The target is spore coat protein Z from Bacillales.

Target sequence: MLGSRRHDCNDVRPDREGNCEGCACSILRNAERGDMFLLLLKGTAEFLALGPGASPQPTEFKFVRFNRETCCATFTFTEQGPPRTLDFIVDCRCICALSPVSD

Starting nanobody binder, numbered sequentially along the chain: EVQLLESGGGEVQPGGSLRLSCAASGFTFRKYFMSWYRQAPGKQREWVSVISVSGVAYYAESVKGRFTISRDNAKNTLYLQMSSLRAEDTAVYYCVRISDALLEDPETGFLYWGQGTLVTVKP

Folding the sequences together gives this model.
């Protein structure tokens, strides 16, 4: 099946803002472009890590925008070696935890 | 304006060491992935290393174990410690800021380049 990082958005319904309930949705509704997060998806035990190898480091996601009608949050992340910036779109209701990234 | 100013290049004997520095200004340094690339005479630009916002480093296979990338966010400075240098490491080394996806232009790419600093490893 599609290995897309956007699969979770298939469950999104275009509804009023109230349909995007939950802690992550509330945080992302007010997030600013460029805010950096680690993401823990529901049903998983570790922060999402999209890098190669047996024990990849958690991926650092940069927030771009939030769509209140679909509950889709758009992030970018940088793929390693060589670096390439990619989009990552996820339903905010599928995010269990957000951890701010700072230096 | 964004500026990336490399320094620390020079001539070195095989097996020697050099430390490159890149002074960054005109942007919020700590919020960007930073990278080193190099270009040997007559060759294409080659990725060397990248470091994440939180300091996680990744390396091209050709330099693993010999080069160490690091950053000092308080000084807005990127470093490349090079050791066990070989003739094939001779190149102009570039400090590169990995662009924010919000500012990417498909025609110009996502990279912002410094001026470069020459590293010459004597035969």
């Amino acid at each position: 099946m599609l290995g897309s990082r956007r699969h979770d958005c298939n469950d999104v319904r275009p509804d009023r803002e109230g349909n995007c309930e939950g802690c992550a949705c509330s945080i992302l509704r007010n997030a600013e472009r460029g805010d950096m997060f680690l993401l823990l998806l529901k049903g998983t035990a570790e922060f999402l890590a999209l890098g190669p190898g047996a024990s990849p480091q958690p991926t650092e996601f940069k927030f771009v925008r939030f769509n209140r009608e679909t509950c889709c949050a758009t992030f970018t992340f940088t793929e390693q070696g060589p670096p390439r910036t990619l989009d990552f779109i996820v339903d905010c209701r599928c995010i269990c935890a957000l951890s701010p990234v700072s230096d | 304006e964004v500026q990336l100013l490399e320094s620390g290049g020079g001539e070195v004997q095989p097996g020697g060491s050099l430390r490159l520095s890149c002074a960054a200004s005109g942007f919020t340094f700590r919020k960007y992935f930073m990278s080193w690339y190099r270009q040997a005479p007559g060759k294409q630009r080659e990725w060397v290393s990248v470091i994440s916002v939180s300091g996680v480093a990744y390396y091209a296979e050709s330099v693993k174990g010999r080069f160490t990338i690091s950053r000092d966010n308080a000084k807005n400075t990127l470093y490349l410690q090079m050791s066990s240098l070989r003739a094939e490491d001779t190149a102009v080394y570039y400090c590169v800021r990995i662009s924010d996806a919000l500012l990417e232009d498909p025609e110009t790419g996502f990279l912002y380049w410094g001026q470069g600093t020459l590293v010459t490893v004597k035969p």

All structures and binding outcomes here are computed predictions, not assay measurements.

Is the binder predicted to attach better after F33L and V53H?

Prediction: No, it attaches far less well. Originally, binder Phe33 in CDR1 rests against target Glu60 and Thr78, while Val53 in CDR2 meets target Met36 and Val101. The mutant has no reliable modelled position, and neither change can be blamed alone.

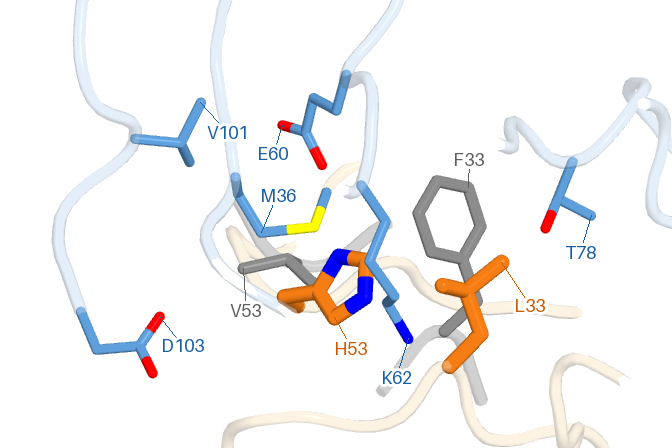
F33L and V53H near target Met36, Glu60 and Thr78, with old side chains gray, new ones orange and target residues blue. These views use one predicted model apiece and draw its polar contacts as dashes; the text counts only contacts that most of the models share.

If D100L were the only difference from the starting design, would predicted binding remain the same?

Prediction: No, it would decrease sharply. Binder Asp100 in CDR3 forms a salt bridge with target Lys62. The mutant cannot be placed confidently, but leucine's lack of charge is a plausible cause.

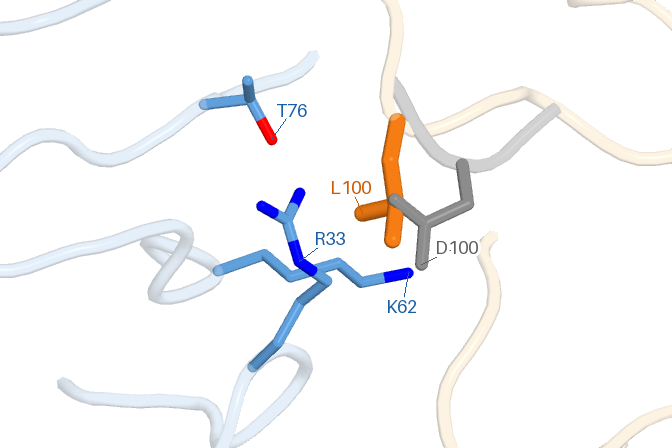
D100L with target Arg33, Lys62 and Thr76.

Would S35M and Y58V likely compromise the starting design's modelled hold?

Prediction: Yes, likely severely. Binder Ser35 in CDR1 grazes target Pro83, and Tyr58 in CDR2 lies against target Gln80. Added bulk at 35 or the lost ring at 58 could matter, but there is no trustworthy mutant structure to consult.

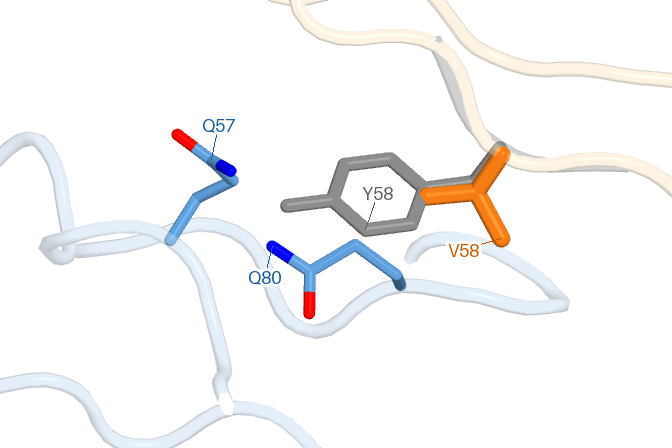
Y58V near target Gln57 and Gln80, with the mutant laid onto the earlier design's pose.

Is the D100E mutant predicted to strengthen or weaken binding?

Prediction: Neither; binding stays about the same. Binder Glu100 preserves the salt bridge to target Lys62, suggesting that either acid suits this site. New contacts elsewhere with target Thr85 and Arg65 bring no clear gain, so the starting design stays.

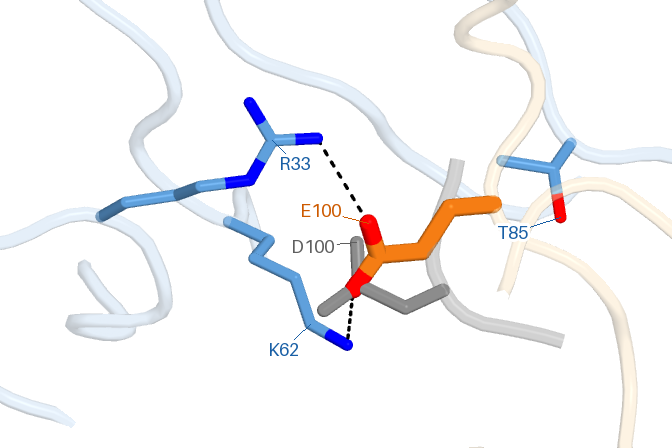
D100E with target Arg33, Lys62 and Thr85.

Is computed binding lower or higher after F33Q, V56H and F110V?

Prediction: Lower. Binder Gln33 still meets target Thr78 but loses Glu60, and Val110 in CDR3 gives up phenylalanine's contacts with target Pro83 and Arg84. Binder His56 in CDR2 adds a hydrogen bond to target Gln57, apparently too little to compensate.

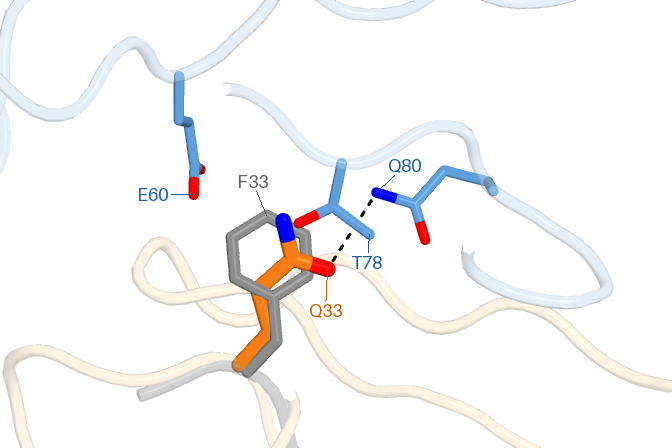
F33Q with target Glu60, Thr78 and Gln80.

Is the mutant with F33N and V53R predicted to bind more strongly?

Prediction: No, it appears to bind more weakly. Polar side chains replace hydrophobic ones that met target Thr78, Met36 and Val101. Lost packing may be responsible, though the mutant's placement is uncertain.

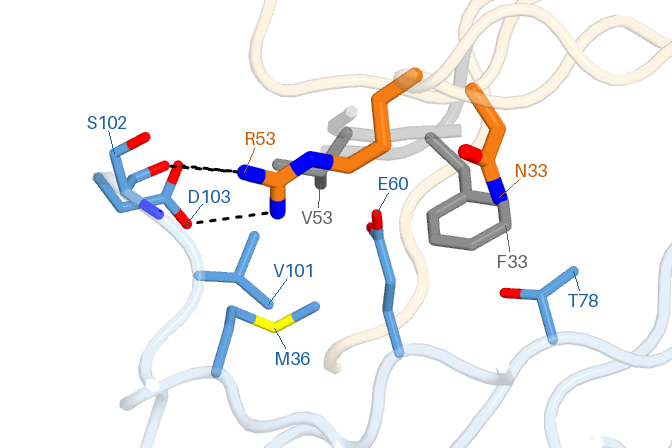
F33N and V53R near target Met36, Glu60, Thr78 and Val101.

Is the binder expected to attach better after A101G?

Prediction: Yes, it attaches better, and this becomes the best design so far. Binder Ala101 in CDR3 has no lasting contact, and glycine only brushes target Thr85. However, neighbouring Ser99 and Asp100 gain backbone hydrogen bonds to target Thr85 and Thr76, respectively. Glycine's flexibility may let the loop settle against these strands.

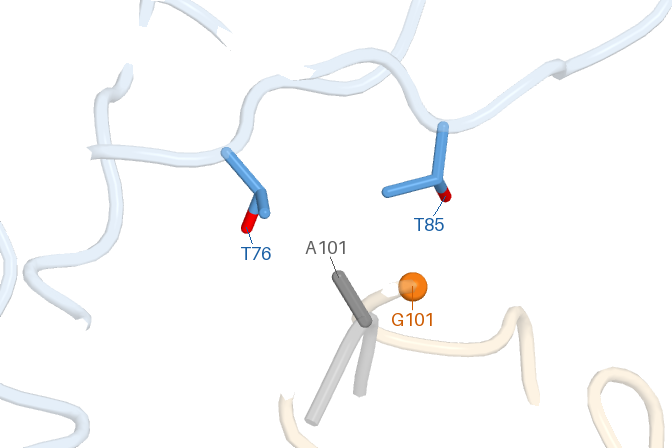
A101G with target Thr76 and Thr85.

If Y58N and L103N were the only differences from the best design so far, would predicted binding remain the same?

Prediction: No, it would increase, and both changes are kept. Binder Tyr58 already hydrogen-bonds to target Gln80 in the A101G design; the shorter Asn58 bonds to that residue's backbone. In CDR3, Asn103 largely gives up leucine's contacts with target Arg33, Lys62 and Val64, while binder Leu102 now reaches Lys62. Either change could supply the benefit.

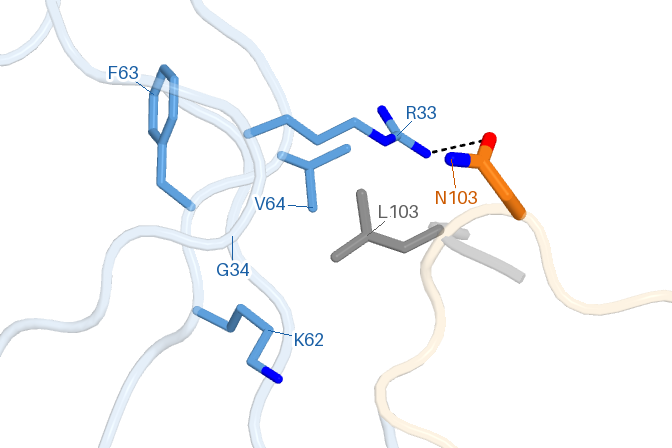
L103N near target Arg33, Lys62 and Val64.

Would V50I, S54G and I98V likely compromise the modelled hold?

Prediction: Unlikely; the hold would probably tighten, so all three are carried forward. In CDR2, the larger Ile50 still meets target Gln80 and Pro83, while Gly54 retains only the backbone hydrogen bond to target Glu60. The smaller Val98 in CDR3 stays against Pro83, and framework Trp47 gains a hydrogen bond to target Gly81's backbone. Redistributed bulk may fit this target loop better.

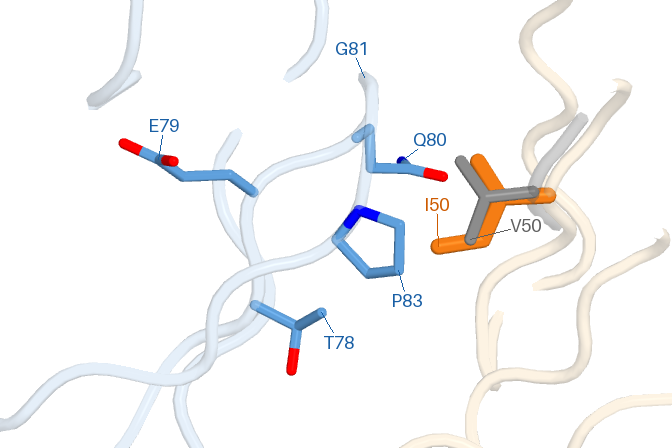
V50I near target Gln80, Gly81 and Pro83.

Are D100L, L102P and N103L together predicted to strengthen or weaken binding?

Prediction: They weaken it greatly. Binder Leu100 cannot form the salt bridge with target Lys62. Pro102 loses leucine's contacts with target Arg33, Lys62 and Val64, and Leu103 merely skims target Arg65. A new salt bridge from binder Glu104 to target Arg33 does not rescue the mutant.

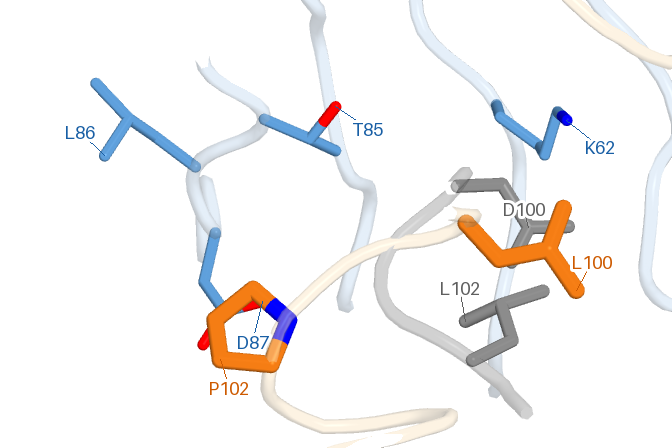
L102P and D100L near target Lys62, Thr85 and Asp87, with the old binder laid onto the new pose.

Is computed binding lower or higher after N58S, D100N and F110L?

Prediction: Lower. Binder Ser58 preserves the contacts with target Gln80. Asn100 resembles aspartate in shape but loses the salt bridge to target Lys62, and Leu110 no longer holds target Pro83. Hydrogen bonds to target Gly81 and Arg33 also disappear, so several losses may contribute.

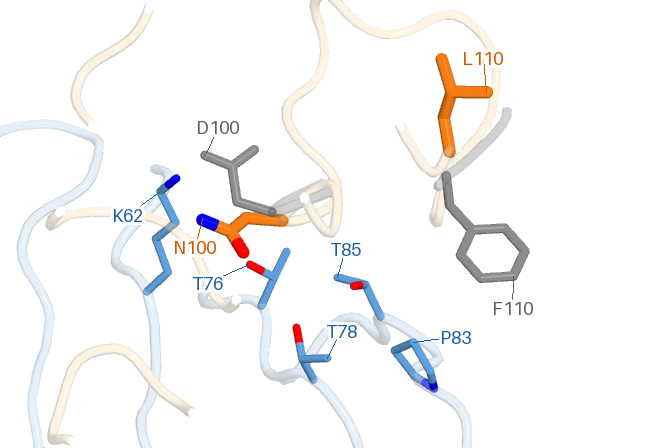
D100N and F110L near target Lys62, Thr76 and Pro83.

Is the mutant with F33Y and S52D predicted to bind more strongly?

Prediction: No, it appears to bind far more weakly. Binder Ser52 in CDR2 hydrogen-bonds to target Glu60, whereas Asp52 puts a negative charge beside that acid. Repulsion plausibly outweighs the new hydrogen bonds from binder Tyr33 to Glu60 and Asp52 to target Gln80, although neither change is tested alone.

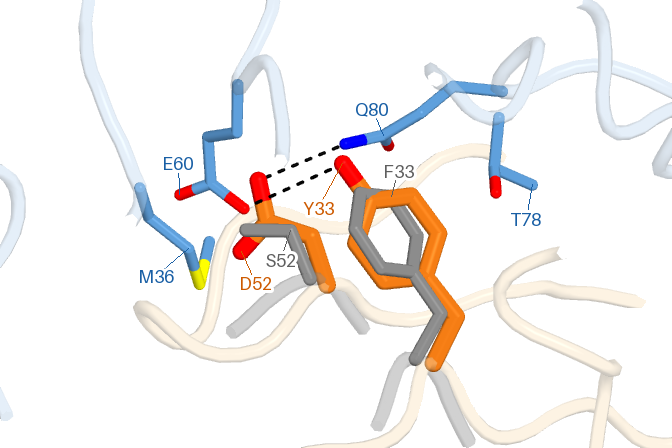
F33Y and S52D near target Glu60, Thr78 and Gln80.

Is the binder predicted to attach better after D100L and L102P?

Prediction: No, it attaches far less well, even with binder Asn103 retained. The salt bridge to target Lys62 again vanishes. Binder Pro102 lies against target Thr85 and lacks leucine's backbone hydrogen bond to target Arg33, perhaps because proline constrains the loop.

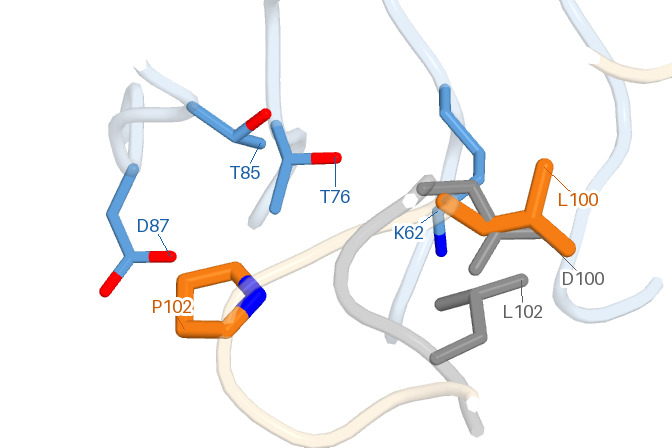
L102P and D100L near target Lys62, Thr76 and Thr85, with the old binder laid onto the new pose.

If D100L and N103L were the only differences from the best design so far, would predicted binding remain the same?

Prediction: No, it would fall steeply. Binder Leu102 remains but loses contact with target Arg33 and Lys62, while Leu103 only grazes target Val64 and Arg65. As in every D100L mutant, the missing charge is a likely cause.

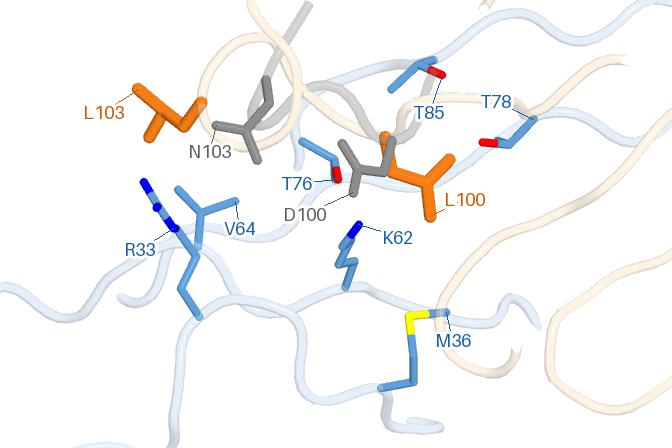
D100L and N103L near target Arg33, Lys62 and Val64.

Would L102P and N103L likely compromise the modelled hold?

Prediction: Yes, likely, though less than when D100L accompanies them. Binder Pro102 trades leucine's contacts for target Asp87, and Leu103 meets target Val64 and Asp87. Binder Asp100 loses its packing against target Lys62 but keeps the salt bridge, which may limit the damage.

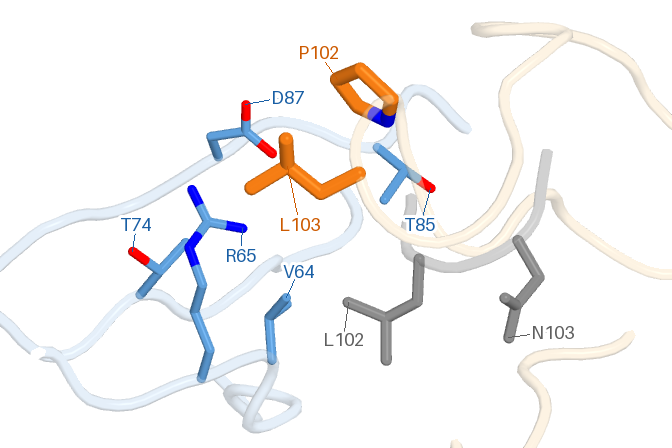
L102P and N103L near target Val64 and Asp87, with the old binder laid onto the new pose.

Are R30K, K31L and S99R together predicted to strengthen or weaken binding?

Prediction: They weaken it. In CDR1, Lys30 keeps the salt bridge to target Asp103 but loses arginine's close packing there. Binder Leu31 and Arg99 retain backbone hydrogen bonds to target Lys62 and Thr85, respectively. These small differences do not clearly explain the decline.

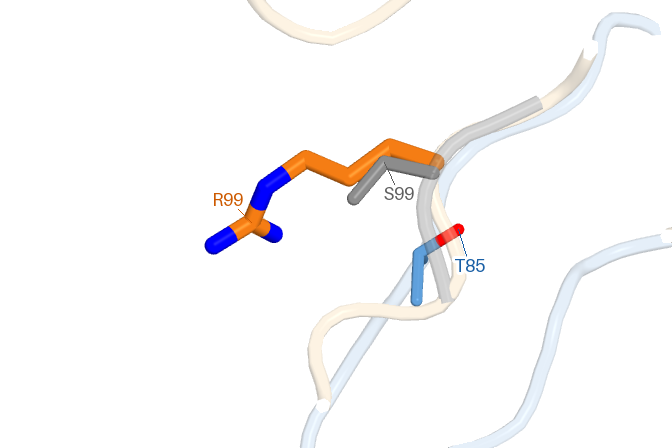
S99R with target Thr85.

Is computed binding lower or higher after L102V?

Prediction: Lower. Binder Val102 keeps the contacts with target Arg33 and Lys62, but meets Thr76 instead of Val64. Leucine's longer reach toward that hydrophobic target valine probably matters.

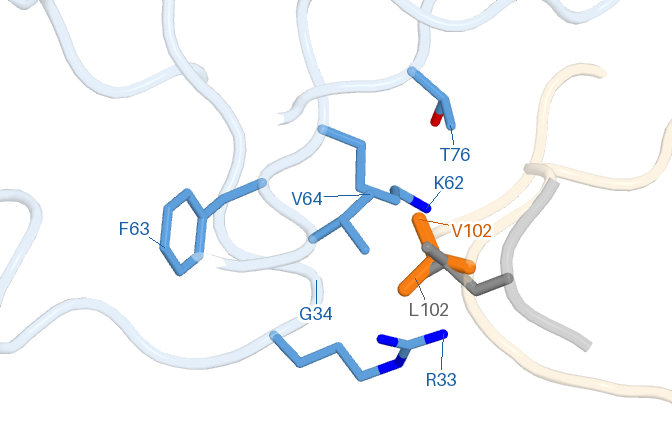
L102V near target Arg33, Lys62, Val64 and Thr76.

Is the P106F mutant predicted to bind more strongly?

Prediction: No, it appears comparable, and the change is not kept. Neither proline nor phenylalanine at this CDR3 position makes lasting contact with the target, so the aromatic ring seems to add nothing.

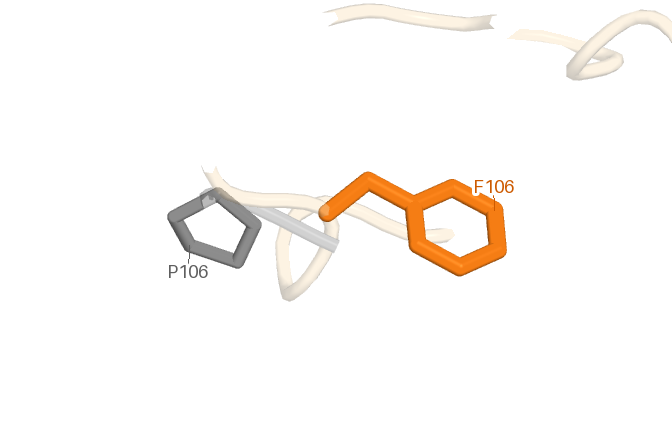
P106F, with no target residue close enough to draw.

The best design overall carries V50I, S54G, Y58N, I98V, A101G and L103N. It has a confidently modelled interface and is predicted to bind far better than the starting design.

Final sequence: EVQLLESGGGEVQPGGSLRLSCAASGFTFRKYFMSWYRQAPGKQREWVSIISVGGVANYAESVKGRFTISRDNAKNTLYLQMSSLRAEDTAVYYCVRVSDGLNEDPETGFLYWGQGTLVTVKP

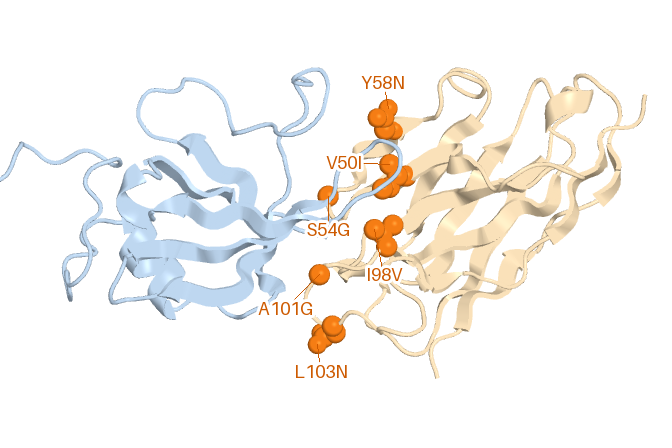
The final complex, with the target pale blue, the binder pale orange and side chains that differ from the start as orange spheres.

Against this target, the predictions favor an acid at binder position 100 to pair with target Lys62, leucine at 102 to span target Arg33, Lys62 and Val64, and glycine between them. Single changes support each of these choices.

Other preferences rest on combined changes or modelled contacts. Binder Tyr37, Trp47, Ile50, Val98 and Phe110 surround target Pro83 with aromatic and aliphatic side chains. Binder Phe33 covers target Thr78 and Gln80, and hydrophobic Val53 meets target Met36. Small, neutral Ser52 and the binder backbone at 53 and 54 hydrogen-bond to target Glu60, polar Asn58 bonds to target Gln80, and Arg30 pairs with target Asp103.

The predictions argue against removing the charge at binder position 100 or shortening Leu102. Less certainly, they also disfavor proline at 102, an acid beside target Glu60, and losing the binder's aromatic rings at 33 and 110.